# Nanobody substitutions against a DUF4911 domain-containing protein

The target was a DUF4911 domain-containing protein from a Deltaproteobacteria bacterium.

Target sequence: MESTVQYYRVDRRQIGFLKFILEACDGIVTMSTVDAGLGLISLKIPPGCEGEVTGIMKDLQKDIFMEPFDFRSCCPNI

Starting nanobody, numbered sequentially along the chain: EVQLVESGGGLVQAGGSLGLSCSASGLVSSIIATGWYRQAPGKQREFVARIFSRGHINYADTVKGRFTISRDNAKNTVYLQMNSLKPEDTAVYYCSSLTTDERRYWGQGTLVTVSS

Predicted starting complex, target first:
């Protein structure tokens, strides 16, 4: 079973609040701060929980500024 | 600060149905999510269902398709409709809310007993 990792850029002042909510969701997601100054976070999502986590993030996005972040390499695959 | 009061627990035969209510009072505008948890004797408390203030709903896999969470905002009440009940659903059911001040509040619990 493989976990999924998703990245978001969020309002850095609300990282703590977002962590509180996600940690209260009973193990369907683990949040880590990738870069606090940039508001960059990662979500590690167990298999089968992706839809639930996406729905939670869409709900929270109405009140917390956040956007998916694409960690595309700056070193293009030539 | 938020106060939560559960009601609706009782004894029901397997295959039956039961509805629980969770009434919130106090600073109800601070509530971000309200959910149901349950604890059977000698076991850890487990998540059952949750509804977020903007309407997103989560269910535990063990109750999907049998339980339905809903909300009446005018009454500040969250409901749990439990259908197709099984003896393993026997537990004390707790209502819990998460708030904007980063606190979690709990009700006193209501006992649901499912006889075979």
């Amino acid at each position: 079973m493989e976990s999924t990792v998703q990245y978001y850029r969020v309002d850095r002042r609300q990282i703590g609040f977002l962590k509180f909510i996600l940690e209260a969701c009973d193990g369907i997601v683990t949040m880590s701060t990738v870069d606090a100054g940039l508001g960059l976070i990662s979500l590690k999502i167990p298999p089968g929980c992706e839809g639930e986590v996406t729905g939670i993030m869409k709900d929270l996005q109405k009140d917390i500024f956040m956007e998916p972040f694409d960690f595309r390499s700056c070193c293009p695959n030539i | 600060e938020v106060q939560l009061v559960e009601s609706g627990g009782g004894l029901v035969q397997a295959g039956g149905s039961l509805g629980l209510s969770c009434s919130a009072s106090g600073l109800v505008s601070s509530i971000i999510a309200t959910g149901w948890y349950r604890q059977a004797p000698g076991k850890q408390r487990e998540f059952v269902a949750r509804i977020f203030s903007r309407g997103h709903i989560n269910y535990a896999d063990t109750v999907k398709g049998r339980f339905t969470i809903s909300r009446d905002n005018a009454k500040n009440t969250v409901y749990l409709q439990m259908n197709s009940l099984k003896p393993e659903d026997t537990a004390v059911y707790y209502c819990s809310s998460l708030t904007t001040d980063e606190r979690r509040y709990w009700g006193q619990g209501t006992l649901v007993t499912v006889s075979s």

All structures and changes in binding described here were computed, and none was checked by experiment.

## The helical face and the loop at target D26

The first candidate carried I32Y in CDR1, where the isoleucine lay against target F17 and I21. The modelled interface improved, making this the running best. Tyrosine kept those contacts, reached target L60 and hydrogen-bonded to target D63, probably helping by spanning hydrophobic and polar surface. Binder R50 gained a hydrogen bond to the target A24 backbone, although binder F52 and the backbones of R54 and G55 lost contacts with target D59.

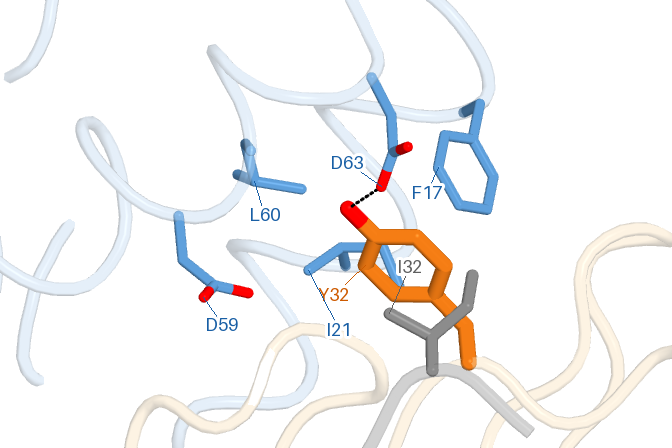
I32Y beside target F17, I21, D59, L60 and D63, with the old side chain gray, the new one orange and target residues blue. Here and below, any dashes link polar atoms that lie close in one sampled model; the text follows the consensus of the predictions, so the two can differ.

R104Y replaced a CDR3 arginine that hydrogen-bonded to the backbone of target A24. The modelled interface deteriorated sharply, and the binder could not be placed reliably. A rigid ring may be unable to reach that backbone as the flexible arginine did.

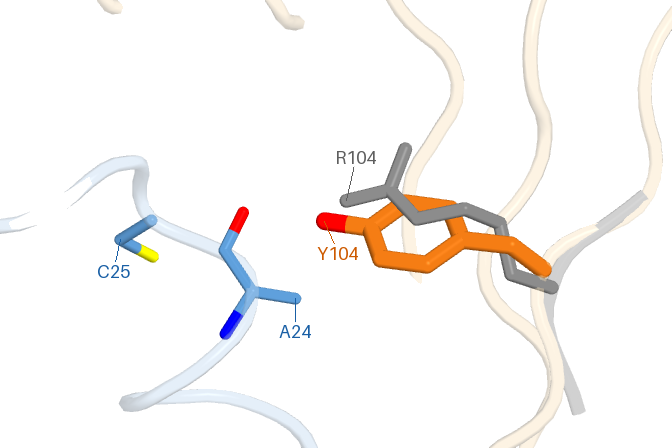
R104Y, laid onto the earlier design's pose, near target A24 and C25.

In Y32N/E102Y, the binder gave up both the new tyrosine and a CDR3 glutamate that touched target F17 and F20 and hydrogen-bonded to the F17 backbone. A large deterioration followed, leaving no dependable model of the complex. Asparagine offers little hydrophobic surface and tyrosine lacks the carboxylate, but their effects could not be separated.

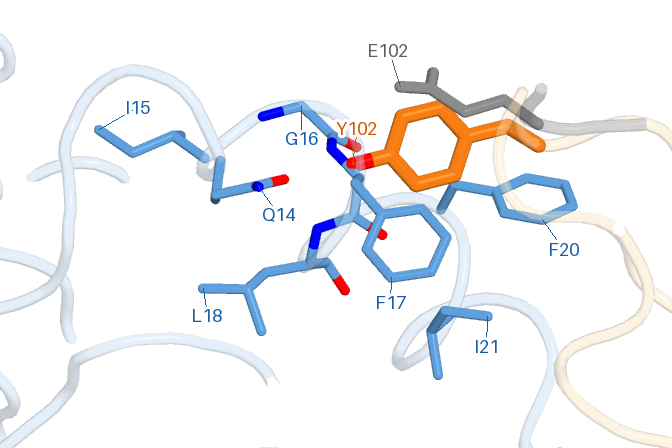
E102Y, laid onto the earlier design's pose, near target G16, F17, F20 and I21.

R50Y altered a CDR2 arginine that formed a salt bridge with target D26, rested on C25 and hydrogen-bonded to the A24 backbone. The modelled interface deteriorated severely, and the binding arrangement became uncertain. Losing arginine's charged, hydrogen-bonding tip beside this acidic loop was a likely cause.

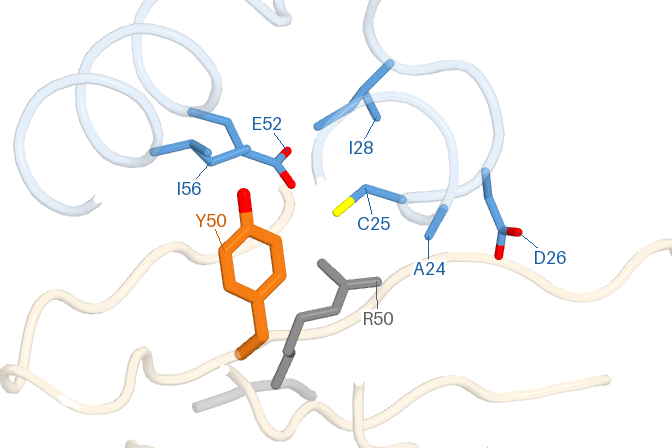
R50Y near target A24, C25 and D26.

## CDR2 and CDR3 along the target helices

R54G removed a CDR2 side chain that lay across target D59, K62 and D63 and formed a salt bridge with D63. The modelled interface improved, and the substitution joined I32Y in the running best. The glycine backbone hydrogen-bonded to target D59 and K62, binder F52 and G55 regained their D59 contacts, and binder Y32 moved its hydrogen bond from D63 to D59. A small, flexible residue seemingly let the loop settle against the helix, outweighing the salt bridge.

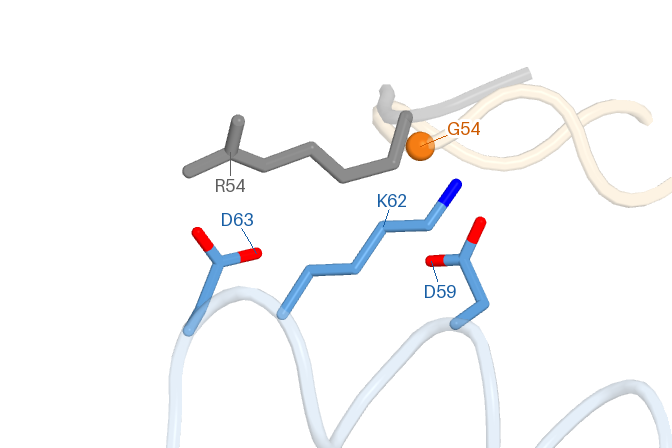
R54G near target D59, K62 and D63.

E102K reversed the charge of the binder glutamate lying against target F17 and F20. Here the modelled interface deteriorated. Lysine still touched both rings but lost the hydrogen bond to the F17 backbone, suggesting that this bond contributed beyond the packing.

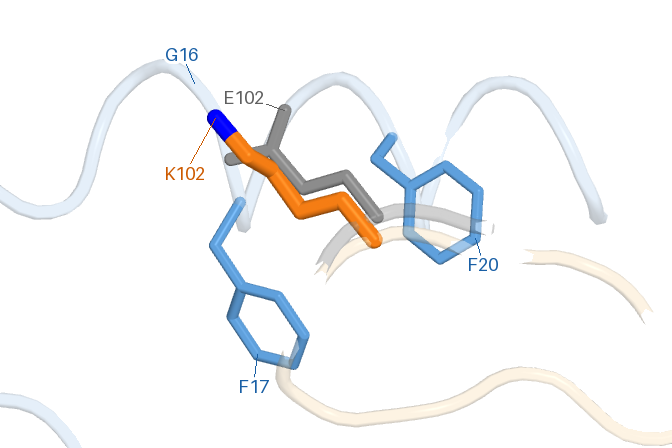
E102K near target G16, F17 and F20.

With H56Y, tyrosine replaced a CDR2 histidine that covered target G55, I56 and D59 and hydrogen-bonded to D59 through its backbone. The modelled interface was essentially unchanged, so histidine stayed. Tyrosine kept these contacts and added one with target E52; either flat ring apparently suited the surface.

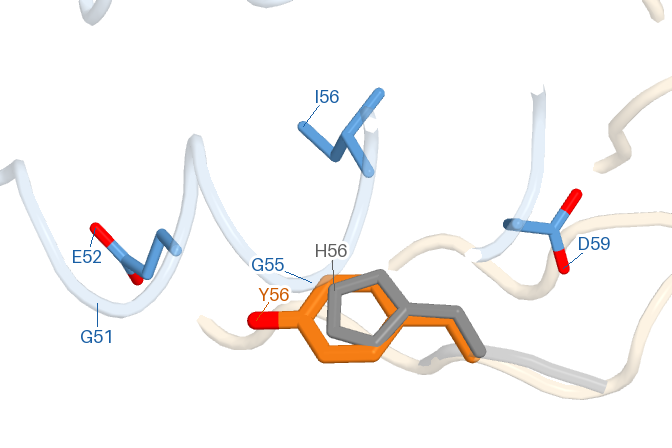
H56Y near target E52, G55, I56 and D59.

S53P/N58G changed a CDR2 serine that only grazed target D59 and D63 and an asparagine that hydrogen-bonded to target E52. The modelled interface improved, and both substitutions entered the running best. Neither new residue made much contact, but binder H56 gained a hydrogen bond to E52, and the bond from binder Y32 returned from D59 to D63. The benefit may have come from loop shape, though neither substitution could be credited alone.

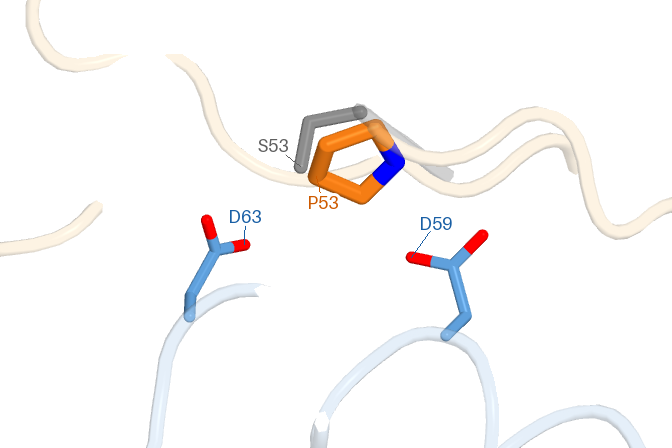
S53P near target D59 and D63.

F52M exchanged the CDR2 phenylalanine resting on target I56 and D59 for a flexible methionine. This brought a large deterioration in the modelled interface. Methionine touched D59 and L60 but left I56, while binder R50 gained a salt bridge with target E52. Lost packing on I56 may have contributed, though the contacts did not establish a cause.

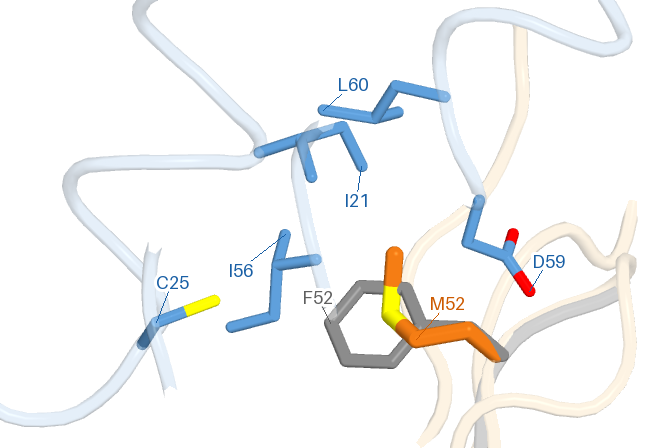
F52M near target I56, D59 and L60.

## The polar contacts and their hydrophobic neighbours

R50K kept a positive charge where the binder's arginine paired with target D26 and touched C25. The modelled interface deteriorated drastically, with no trustworthy placement of the binder. Taken with R50Y, this suggested that arginine's reach and broad guanidinium group mattered beyond charge alone.

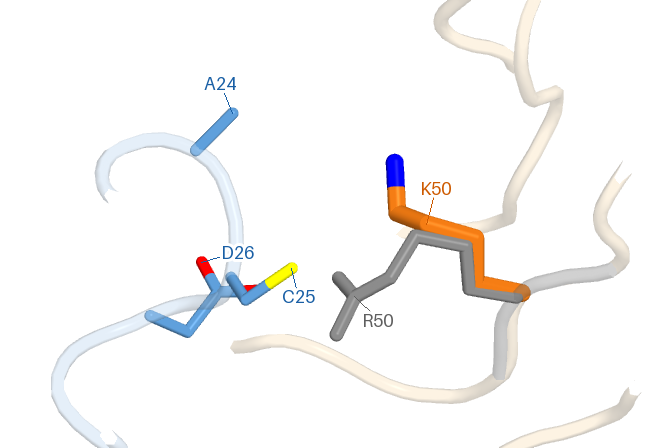
R50K, laid onto the earlier design's pose, near target A24, C25 and D26.

Y32L put leucine in place of the binder tyrosine that contacted target F17, I21 and L60 and hydrogen-bonded to D63. The deterioration was large, and the predicted complex became unreliable. Leucine is shorter and has no hydroxyl, so it probably could not bridge the same residues.

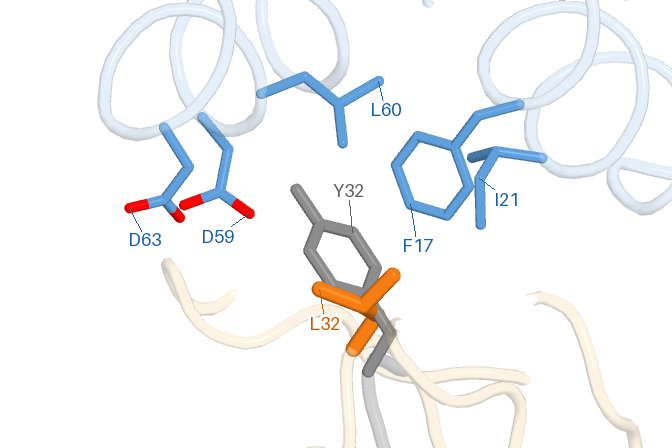
Y32L near target F17, I21, L60 and D63.

G54D added a side chain to the binder glycine whose backbone hydrogen-bonded to target D59 and K62. The modelled interface deteriorated steeply and yielded no dependable contacts. Aspartate could have restricted the turn while bringing negative charge toward an already acidic helix.

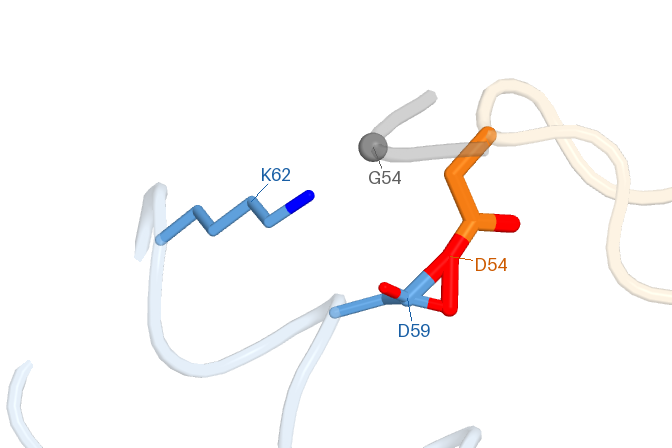
G54D near target D59 and K62.

P53D replaced the binder proline at the fringe of target D59 and D63. A marked deterioration of the modelled interface resulted. The aspartate sat close to D63, so repulsion was a plausible cause, perhaps compounded by losing proline's rigidity.

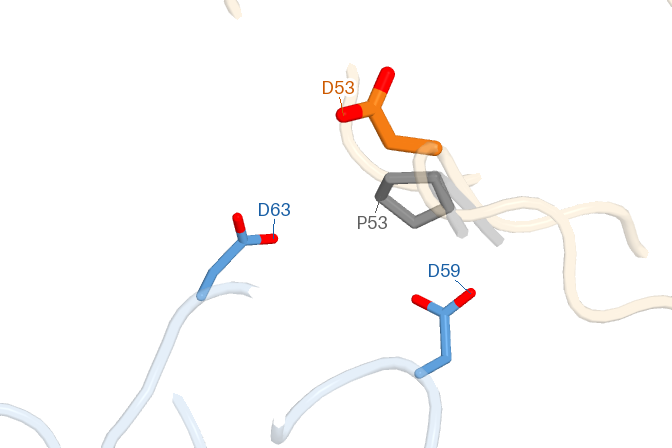
P53D near target D59 and D63.

## CDR2 and CDR3 around target I56 and F20

F52M/E102K combined earlier substitutions, removing the binder's ring from target I56 and D59 and its carboxylate from beside target F17 and F20. The modelled interface held about level, and the running best was retained. Methionine again touched D59 and L60, lysine touched F17 and F20, and binder R50 paired with target E52. These contacts did not explain why two separately harmful substitutions were tolerated together, which weakened any simple account of either.

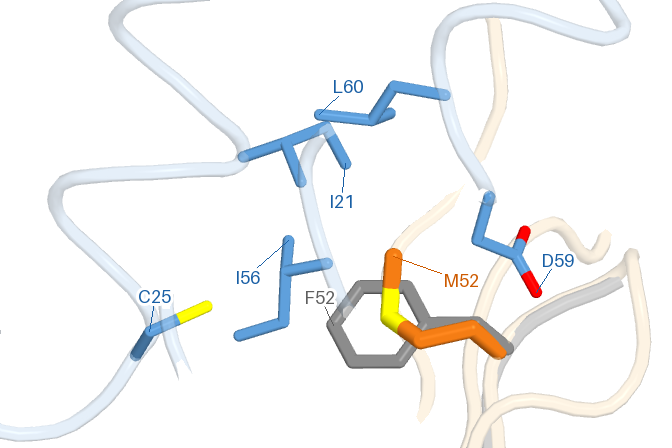
F52M, from F52M/E102K, near target I56, D59 and L60.

L98F enlarged a CDR3 leucine that nestled against target F20, I21 and A24. The modelled interface deteriorated substantially. Phenylalanine retained F20 and A24 but lost I21, and binder R104 lost its hydrogen bond to the A24 backbone. The ring probably fitted this patch poorly and disturbed its neighbour.

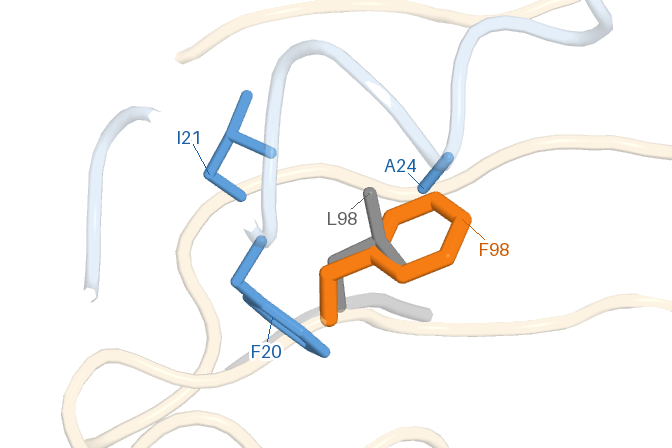
L98F near target F20, I21 and A24.

F52M/R103E changed the binder phenylalanine on target I56 and D59 along with a CDR3 arginine that merely brushed target F20. The modelled interface deteriorated greatly, and no binding arrangement was convincing. Since F52M alone had also caused a large loss, the role of the charge reversal remained unclear.

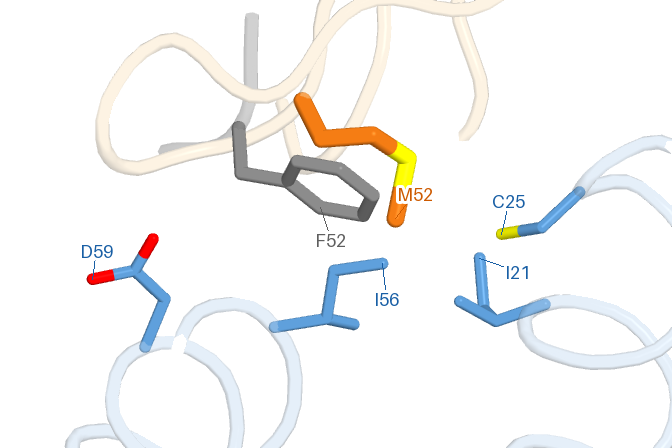
F52M, from F52M/R103E, near target I21, I56 and D59.

H56Y/I57H replaced the CDR2 histidine that now hydrogen-bonded to target E52 while covering G55, I56 and D59, plus an isoleucine that scarcely reached E52. Little changed in the modelled interface, and neither substitution was kept. Tyrosine preserved the packing and the backbone bond to D59 but not the E52 hydrogen bond, while binder H57 made no lasting contact. New contacts may have compensated: binder R50 engaged target E52 and the C25 backbone, and binder F52 reached target I21.

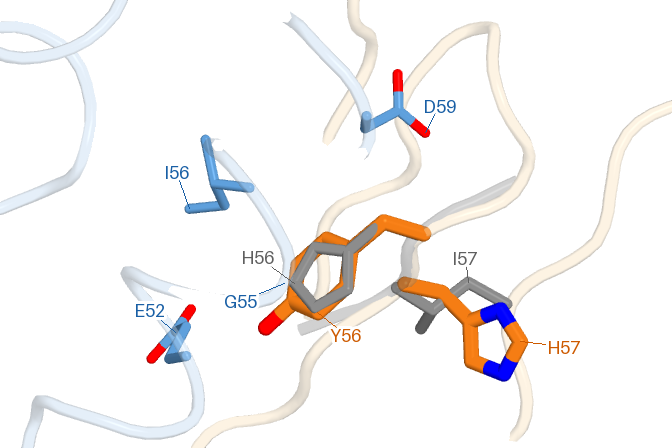
H56Y/I57H near target E52, G55, I56 and D59.

L98S/R104H altered both the binder leucine on target F20, I21 and A24 and the arginine bonded to the A24 backbone. The modelled interface deteriorated heavily, leaving the binder's position in doubt. Serine offers little hydrophobic surface and histidine less reach, so either or both could have been responsible.

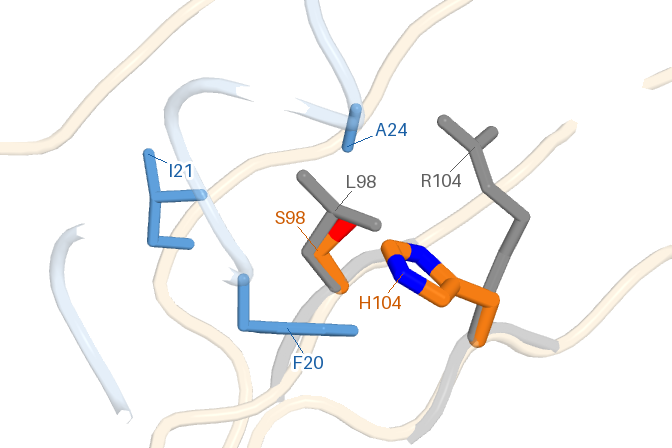
L98S/R104H, laid onto the earlier design's pose, near target F20, I21 and A24.

E102G stripped away the binder side chain that lay on target F17 and F20 and hydrogen-bonded to the F17 backbone. The modelled interface deteriorated. Glycine kept only a faint contact with F20, consistent with glutamate having supplied useful packing and hydrogen bonding.

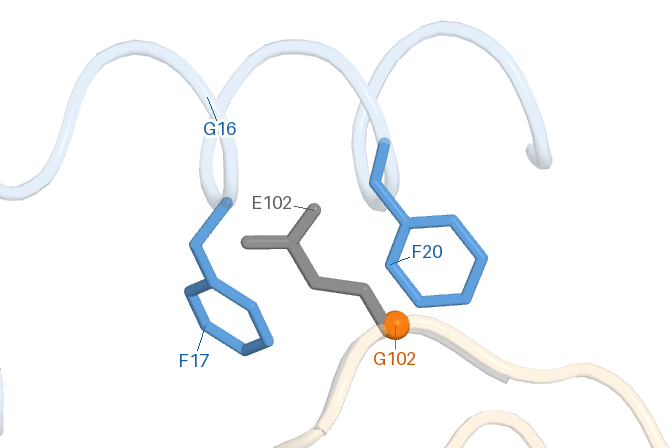
E102G near target G16, F17 and F20.

## The whole interface

The best design overall carried I32Y/S53P/R54G/N58G. Its modelled interface was greatly improved over the start and was predicted with confidence.

Final sequence: EVQLVESGGGLVQAGGSLGLSCSASGLVSSIYATGWYRQAPGKQREFVARIFPGGHIGYADTVKGRFTISRDNAKNTVYLQMNSLKPEDTAVYYCSSLTTDERRYWGQGTLVTVSS

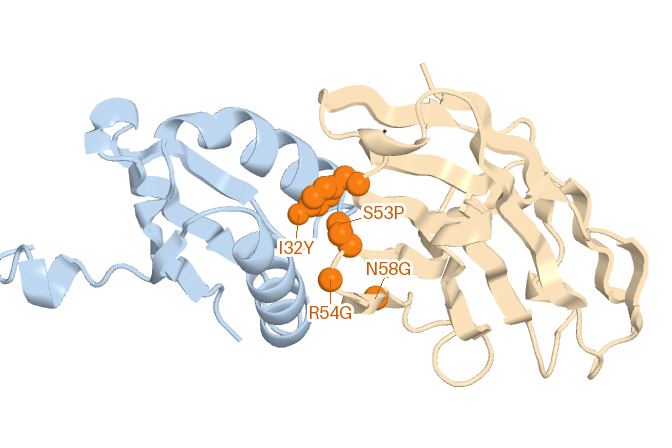
The final complex, with the target pale blue, the binder pale orange and side chains that differ from the start as orange spheres.

On the target's hydrophobic surface, the predictions favored tyrosine at binder position 32, spanning F17, I21 and L60 with its hydroxyl reaching D63. They also favored leucine at 98 against target F20, I21 and A24, and glutamate at 102 beside target F17 and F20. Near target A24 to D26, they favored arginine at binder positions 50 and 104. Binder framework residues Y37 and F47 also contacted D26 but were never varied.

Along the acidic helix, the predictions favored a close approach by the CDR2 backbone, with glycine at 54 and the P53/G58 pair. Either histidine or tyrosine served at binder position 56. Phenylalanine was the safer choice at 52, although methionine was tolerated alongside E102K.

The predictions argued against aspartate at binder positions 53 and 54, leucine at 32, a bulky ring at 98 or 104, and lysine or tyrosine at 50. They suggested that this target rewards well-fitted packing and precisely placed hydrogen bonds more than extra bulk or complementary charge alone.